Interviewer: What is the target?

Designer: A Nitrospirota protein containing a surface-adhesin protein E-like domain. The sequence may cover just one domain.

Interviewer: And the site?

Designer: A face of strands, bordered by loops and helices. The structures and outcomes here all come from computation, with no experimental measurement.

Interviewer: The target sequence is: MHAEWVAVEKNNELAGIMTVYVDPDTIRRKGNLVTMWQLIDFMTMQGGRSPSRFSSTKIQKEFDCAEERLRLLAFTNFWGNMGTGEPSGAYVEGGNWVAVEPDSINQALWEVACNKQ

The starting antibody Fv, numbered sequentially along each chain, is: VH: DVQLQESGPSLVKPSQTLSLTCSVTGDSITLGRWSWIRKFPGNRLEYMGYVMYFDFTHYNPSLKSRISITRDTSKNQYYLDLNSVTTEDTATYYCANNWDDYWGQGTLVTVSA VL: DIVLTQSPATLSVTPGNSVSLSCRASQSIGNYLHWYQQKSHESPRLLIKAASQSISGIPSRFSGSGSGTDFTLSINSVETEDFGMYFCQQESFLLITFGGGTKLEIK

The two are predicted to dock like this:
Amino acid sequence: MHAEWVAVEKNNELAGIMTVYVDPDTIRRKGNLVTMWQLIDFMTMQGGRSPSRFSSTKIQKEFDCAEERLRLLAFTNFWGNMGTGEPSGAYVEGGNWVAVEPDSINQALWEVACNKQ
Amino acid sequence: DVQLQESGPSLVKPSQTLSLTCSVTGDSITLGRWSWIRKFPGNRLEYMGYVMYFDFTHYNPSLKSRISITRDTSKNQYYLDLNSVTTEDTATYYCANNWDDYWGQGTLVTVSA
Amino acid sequence: DIVLTQSPATLSVTPGNSVSLSCRASQSIGNYLHWYQQKSHESPRLLIKAASQSISGIPSRFSGSGSGTDFTLSINSVETEDFGMYFCQQESFLLITFGGGTKLEIK
């Protein structure tokens, strides 16, 4: 996957914990539904007791531009930061829809996906 | 010291919604994976699903049309809603963070007319 | 779905003897399998993580082995406090699943 990761403006609230990126080149539109890939880069390694611990996650979400909601479609965990290193887990199953909360990272992602900036 | 505590009704009638709260103390639920698991009579465990950071959720497919797991980070609580219950939903319900092996004490919910 | 099949369903043992509990996965899960103990009226307790990794505070008589599809929990010299239910759990996939359990009982 070609990745020119662009940091989301809301990341200041997550400083020292994680940084959220988007890949605008992955935006795909079908009516009011938009899919886009994000990357979450963690300050500290995640996954507690599992040997599938990870430092970053590439996530595909679907955004509903009409009803202002989003859901998880797929993700891959990576041992290294910024999507590097061995994949430590992958999943492809649509999650449940989640409403976009005001002033949240999800709102910033929805605005990028739905071209509302 | 991390503690999880389930709360909610112990008796629910068929066709109603079962709603439970997990209150977490000693750690923030902002990160991590926060689960609901139930144990049926006869000692079978079923992983129901979880909510995690940014409200990502994943549900057991057998429950997908009936289950909702949500969280409120300002209260440090997360919730289970199970719609349209039947007597087959009688079980002990646990909240848990399995990454760090934190479990609540469990709460028995009986579904009966 | 990943199905975990535990055998035997019930295992009767005299304290002091050693036992092995089996967990088989319907497809490969690498070493992403965990073992839990649950005694009556208690919450599950993690015994072994990642097939074979020990947990601080768990007696050394508990050990785990296996990878892929076949996993074993071994209890060397069973003690009376070890009786109860034993579950395997996998997390190789987003949907976490449990085995059906093995009841370890006296005699």

What does heavy Y53P + light L94H do?

Designer: It is predicted to be damaging. In the reference, our best design so far, heavy Tyr53 in CDR-H2 lies against target Ile40, and light Leu94 in CDR-L3 against target Phe75 and Tyr91. The variant has no reliable pose, so neither swap can be singled out.

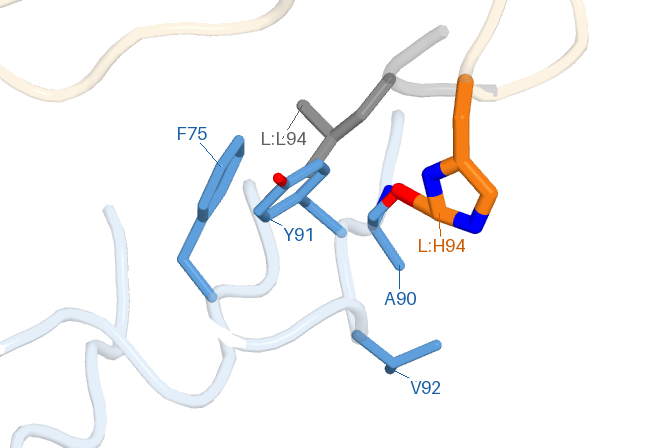
Light L94H near target Phe75 and Tyr91, with the old side chain gray, the new one orange and target residues blue. Only one of the repeated predictions is pictured each time, with dashes for its possible hydrogen bonds; only those that persist from model to model count as bonds in the text.

Interviewer: How about heavy Y53H + F54Y?

Designer: Computed binding goes down. Heavy Phe54, also in CDR-H2, normally sits among target Leu14, Met18, Ile40 and Ile105, its backbone hydrogen-bonding to target Asn106. A hydroxyl may be unwelcome in such greasy surroundings, but the variant's placement is too uncertain to tell.

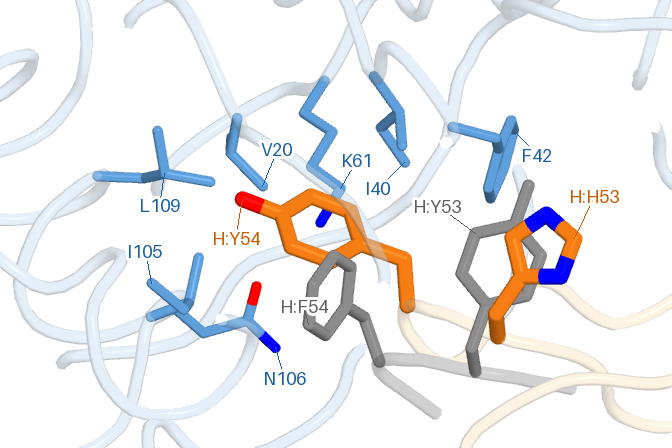
Heavy Y53H + F54Y near target Ile40, Ile105 and Asn106.

Interviewer: And heavy Y53P + F54Q?

Designer: Predicted binding is weaker, again without a dependable pose. Glutamine puts a polar amide where a ring met hydrophobic side chains, a plausible cost, though the proline could also contribute.

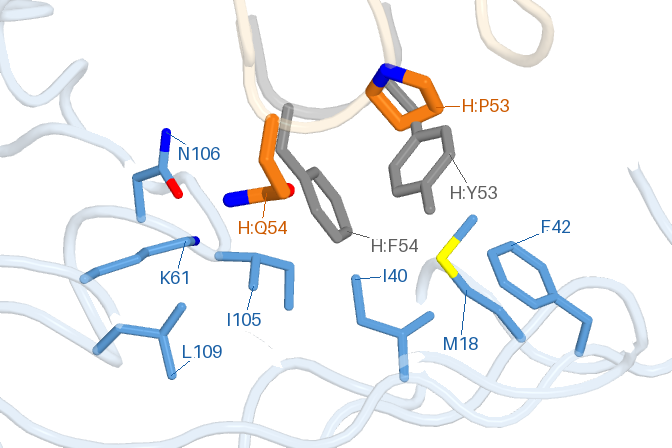
Heavy Y53P + F54Q laid onto the reference pose, near target Met18, Ile40 and Ile105.

Interviewer: What about heavy Y59H + light N31K?

Designer: The pair is predicted to be tolerated. In CDR-H2, heavy Tyr59 rests on target Asn96, which histidine only grazes. Light position 31, in CDR-L1, makes no lasting contact either way. Neither seems to carry much of the interface.

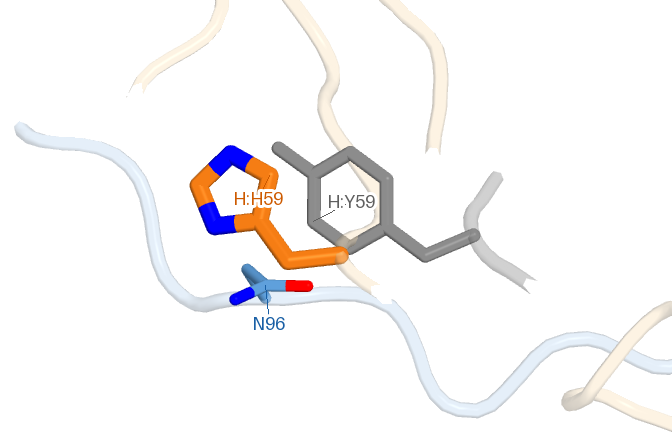
Heavy Y59H beside target Asn96.

Interviewer: What happens with heavy Y53P + F56I?

Designer: Computed binding goes up sharply, and this becomes the reference. The pose shifts. Heavy Pro53 meets target Met18 and Phe42, where tyrosine met Ile40. Heavy Phe56 leaned on target Lys61, whereas isoleucine finds hydrophobic partners in target Ile59 and Phe75. Heavy Leu31 and Phe54 lose target Met18, but heavy Phe54 gains target Leu109, and heavy Met52 reaches target Phe54.

Smaller side chains may let CDR-H2 fit the strands better. Proline also appeared in the weaker variants, so its effect may depend on its companions.

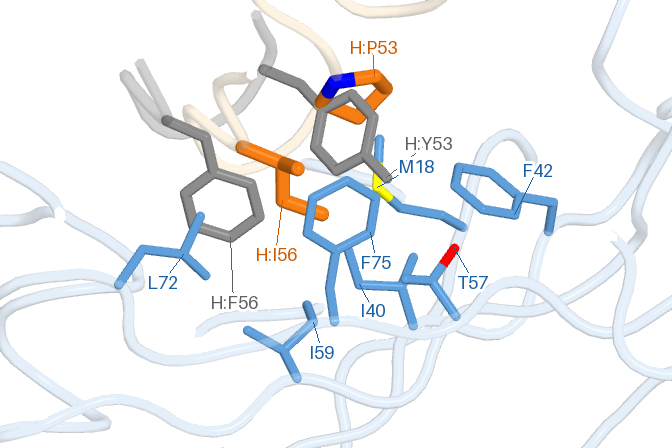
Heavy Y53P + F56I near target Met18, Phe42, Ile59 and Phe75.

Interviewer: How does heavy F54Y + D55Y + W99M fare?

Designer: Predicted binding is much weaker, with no trustworthy pose. Heavy Phe54 occupies a largely hydrophobic pocket of target Val20, Ile40, Ile59, Lys61, Ile105 and Leu109, while neighboring heavy Asp55 has no stable partner. Heavy Trp99, in CDR-H3, lies against target Gln46, Gly47 and Phe54 and makes a backbone hydrogen bond with target Arg49. Losing that broad ring or burying a hydroxyl could each hurt.

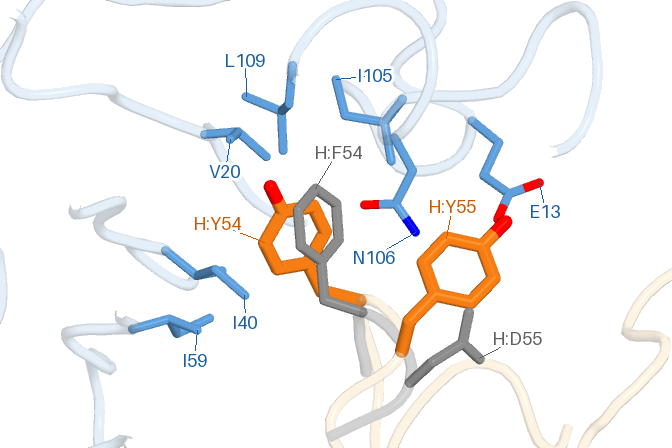
Heavy F54Y + D55Y near target Val20, Ile40, Ile105 and Asn106.

Interviewer: And heavy L31F + I56R?

Designer: That is predicted to be severely damaging. Heavy Leu31, in CDR-H1, normally touches target Ile17 and Phe42, and heavy Ile56 covers target Ile59 and Phe75. Arginine's charge may suit that patch poorly, or phenylalanine may crowd its neighbors. No convincing pose emerges to settle it.

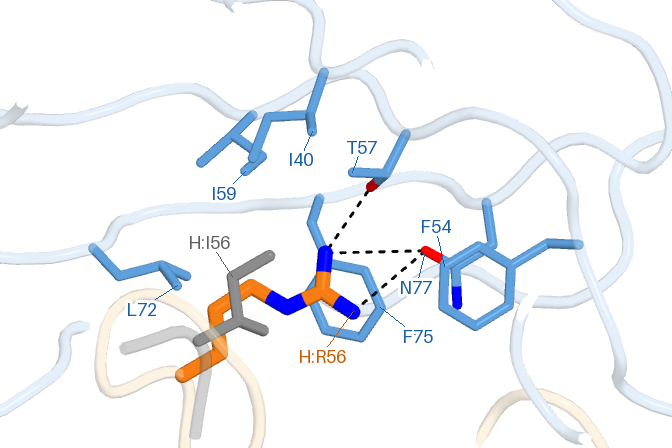
Heavy I56R near target Ile59 and Phe75.

Interviewer: What comes of heavy H58I + light K49Q?

Designer: Computed binding stays about level. At heavy position 58, in CDR-H2, isoleucine trades histidine's contact with target Tyr91 for one with Phe75. Light framework position 49 lies against target Arg49 as either residue. Heavy framework Lys64 gains a hydrogen bond to the backbone of target Gly94, without a clear net benefit.

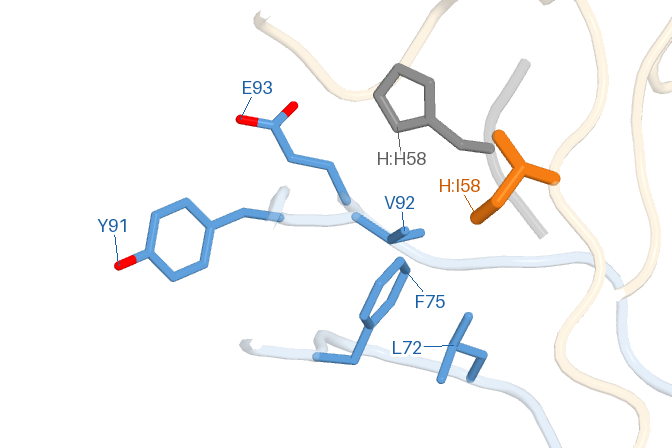
Heavy H58I near target Phe75 and Tyr91.

Interviewer: How about heavy F54W + light Y32L?

Designer: Predicted binding is weaker. Tryptophan keeps most of phenylalanine's pocket contacts but loses target Lys61. In CDR-L1, light Leu32 touches target Pro51 as tyrosine did. Heavy Leu31 gains target Gln46, and the heavy Asp100 backbone hydrogen-bonds to target Arg49. The contacts don't readily explain the decline, though tryptophan may be too bulky.

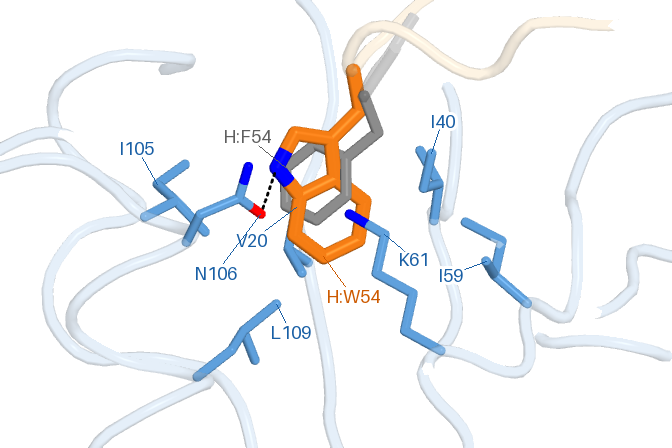
Heavy F54W among target Val20, Ile40, Ile59 and Lys61.

Interviewer: What does heavy H58V + light Y32H do?

Designer: It is predicted to be advantageous, and becomes the reference. Heavy Val58 touches both target Phe75 and Tyr91, where histidine reached only Tyr91. Light His32 exchanges tyrosine's contact with target Pro51 for a hydrogen bond to target Ser52. Heavy Lys64 also engages target Gly94, Gly95 and Asn96. Valine may nestle well between the rings, but either swap could supply the gain.

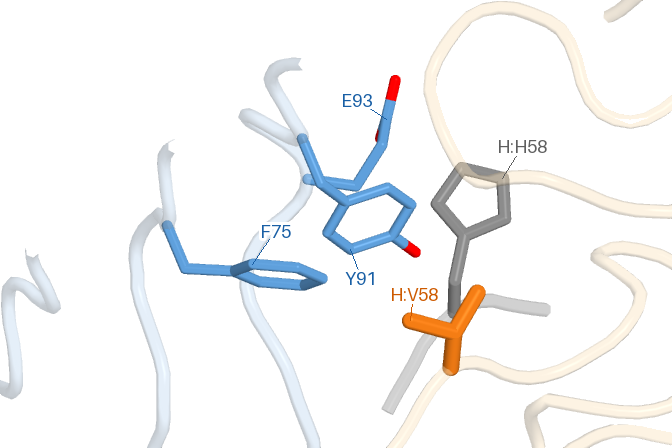
Heavy H58V near target Phe75 and Tyr91.

Interviewer: And heavy T30I + light I55V?

Designer: Predicted binding is essentially unchanged. Heavy position 30, in CDR-H1, touches target Ile17 as threonine or isoleucine. Light Ile55, in CDR-L2, only brushes target Arg49, and valine loses that. Both positions appear peripheral.

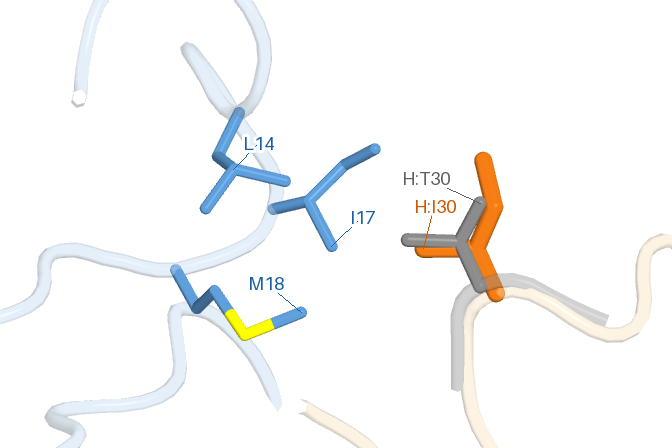
Heavy T30I beside target Ile17.

Interviewer: What about heavy V58Y + D101E + light E91L?

Designer: Computed binding goes down steeply, and the pose becomes unreliable. Tyrosine may be too large for valine's place against target Phe75 and Tyr91. Leucine cannot reproduce the side-chain hydrogen bond from light Glu91, in CDR-L3, to target Ser50. Heavy Asp101, in CDR-H3, only skims target Arg49 to begin with. The causes can't be separated.

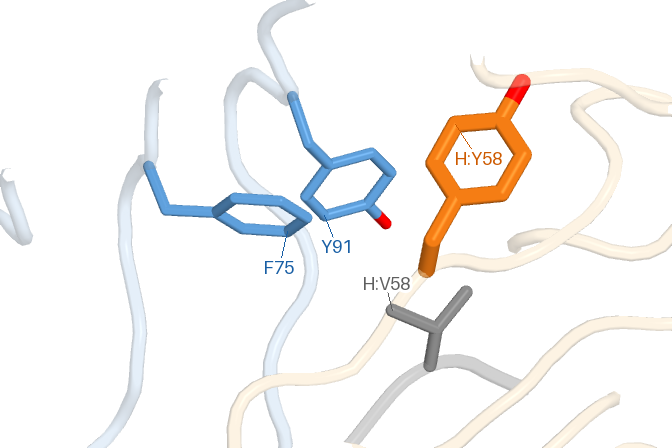
Heavy V58Y near target Phe75 and Tyr91.

Interviewer: How does heavy F54L + light F93Y + L94F fare?

Designer: Predicted binding is stronger, making this the reference. Heavy Leu54 retains target Val20, Ile40, Ile59, Ile105 and Leu109, drops Gln38, and now meets target Lys61 through a backbone hydrogen bond. In CDR-L3, light Phe94 keeps leucine's partners, target Phe75, Gly89, Ala90 and Tyr91, while light Tyr93 loses phenylalanine's faint contacts. Heavy Lys64 lets go of target Gly95. Leucine may fit the pocket more comfortably, and a ring may suit the target's aromatics, but no swap is isolated.

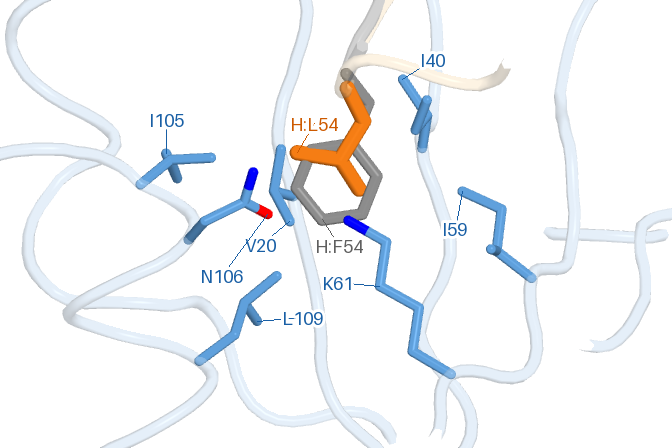
Heavy F54L among target Val20, Ile40, Ile59, Lys61, Ile105 and Leu109.

Interviewer: What happens with heavy P53K + L54I?

Designer: It is predicted to be highly damaging. Heavy Lys53 keeps proline's partners and adds target Ile40 and Thr57, hydrogen-bonding to the latter, and light Leu46 gains target Arg49. But heavy Ile54 holds only target Ile40 and Ile105, losing the bond to Lys61, and light Phe94 loses target Gly89. Isoleucine branches nearer the backbone and may fill the pocket poorly, while losing proline may loosen the loop.

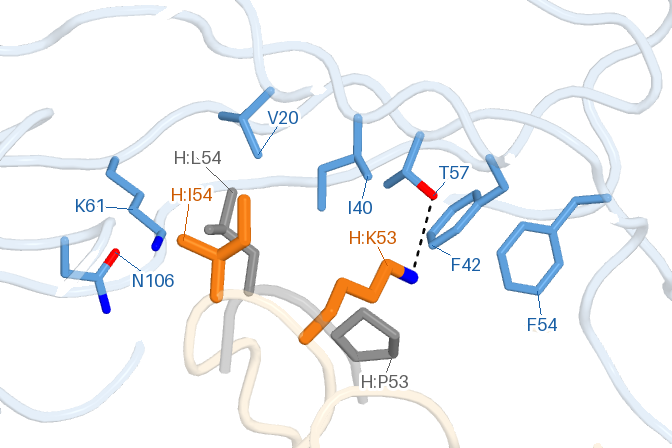
Heavy P53K + L54I near target Ile40, Phe42, Thr57 and Lys61.

Interviewer: And light Y93N + F94H?

Designer: These swaps are predicted to be tolerated. Light Asn93 grazes target Tyr91, where tyrosine had no steady partner. Light His94 keeps target Phe75 and Tyr91, loses Ala90, and hydrogen-bonds to the Gly89 backbone, perhaps offsetting the lost packing. So histidine is acceptable here in this setting, despite featuring in the first variant.

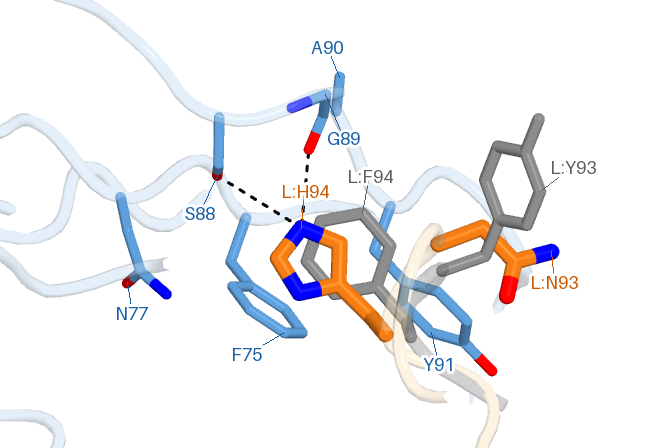
Light Y93N + F94H near target Phe75, Gly89 and Tyr91.

Interviewer: Which design is best overall?

Designer: The one carrying heavy Y53P + F54L + F56I + H58V and light Y32H + F93Y + L94F. Its predicted binding is far stronger than the starting design's, with a confidently modelled interface.

Its sequence is: VH: DVQLQESGPSLVKPSQTLSLTCSVTGDSITLGRWSWIRKFPGNRLEYMGYVMPLDITVYNPSLKSRISITRDTSKNQYYLDLNSVTTEDTATYYCANNWDDYWGQGTLVTVSA VL: DIVLTQSPATLSVTPGNSVSLSCRASQSIGNHLHWYQQKSHESPRLLIKAASQSISGIPSRFSGSGSGTDFTLSINSVETEDFGMYFCQQESYFLITFGGGTKLEIK

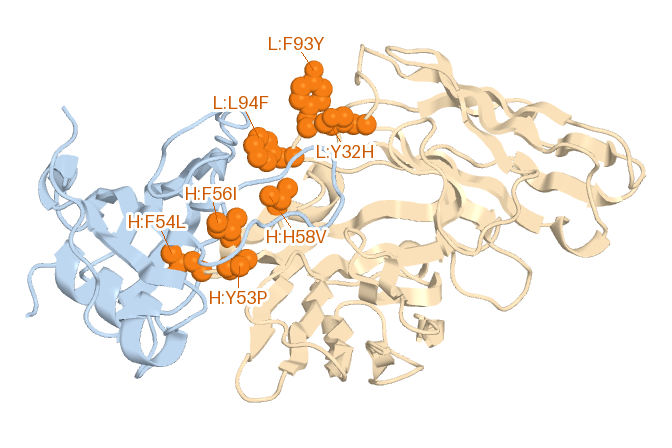
The final complex, with the target pale blue, the binder pale orange and side chains that differ from the start as orange spheres.

Interviewer: What does this target want from a binder?

Designer: The predictions favor compact hydrophobic side chains along heavy CDR-H2: Pro53 against target Met18 and Phe42, Leu54 in the pocket around target Ile40 and Ile105, Ile56 on target Ile59 and Phe75, and Val58 against target Phe75 and Tyr91. Light position 94 covers those same rings, with phenylalanine or histidine. Heavy Leu31 and Trp99 are retained at the flanking loops. Light His32 rests on target Pro51 in the final model, so its hydrogen bond to target Ser52 is uncertain.

The predictions discourage polar, oversized or beta-branched residues at heavy 54, positive charge at heavy 53 or 56, and a large ring at heavy 58. Each warning comes from combined swaps, so these are inferences. Heavy 30 and 59 and light 31, 49, 55 and 93 appear to leave more freedom.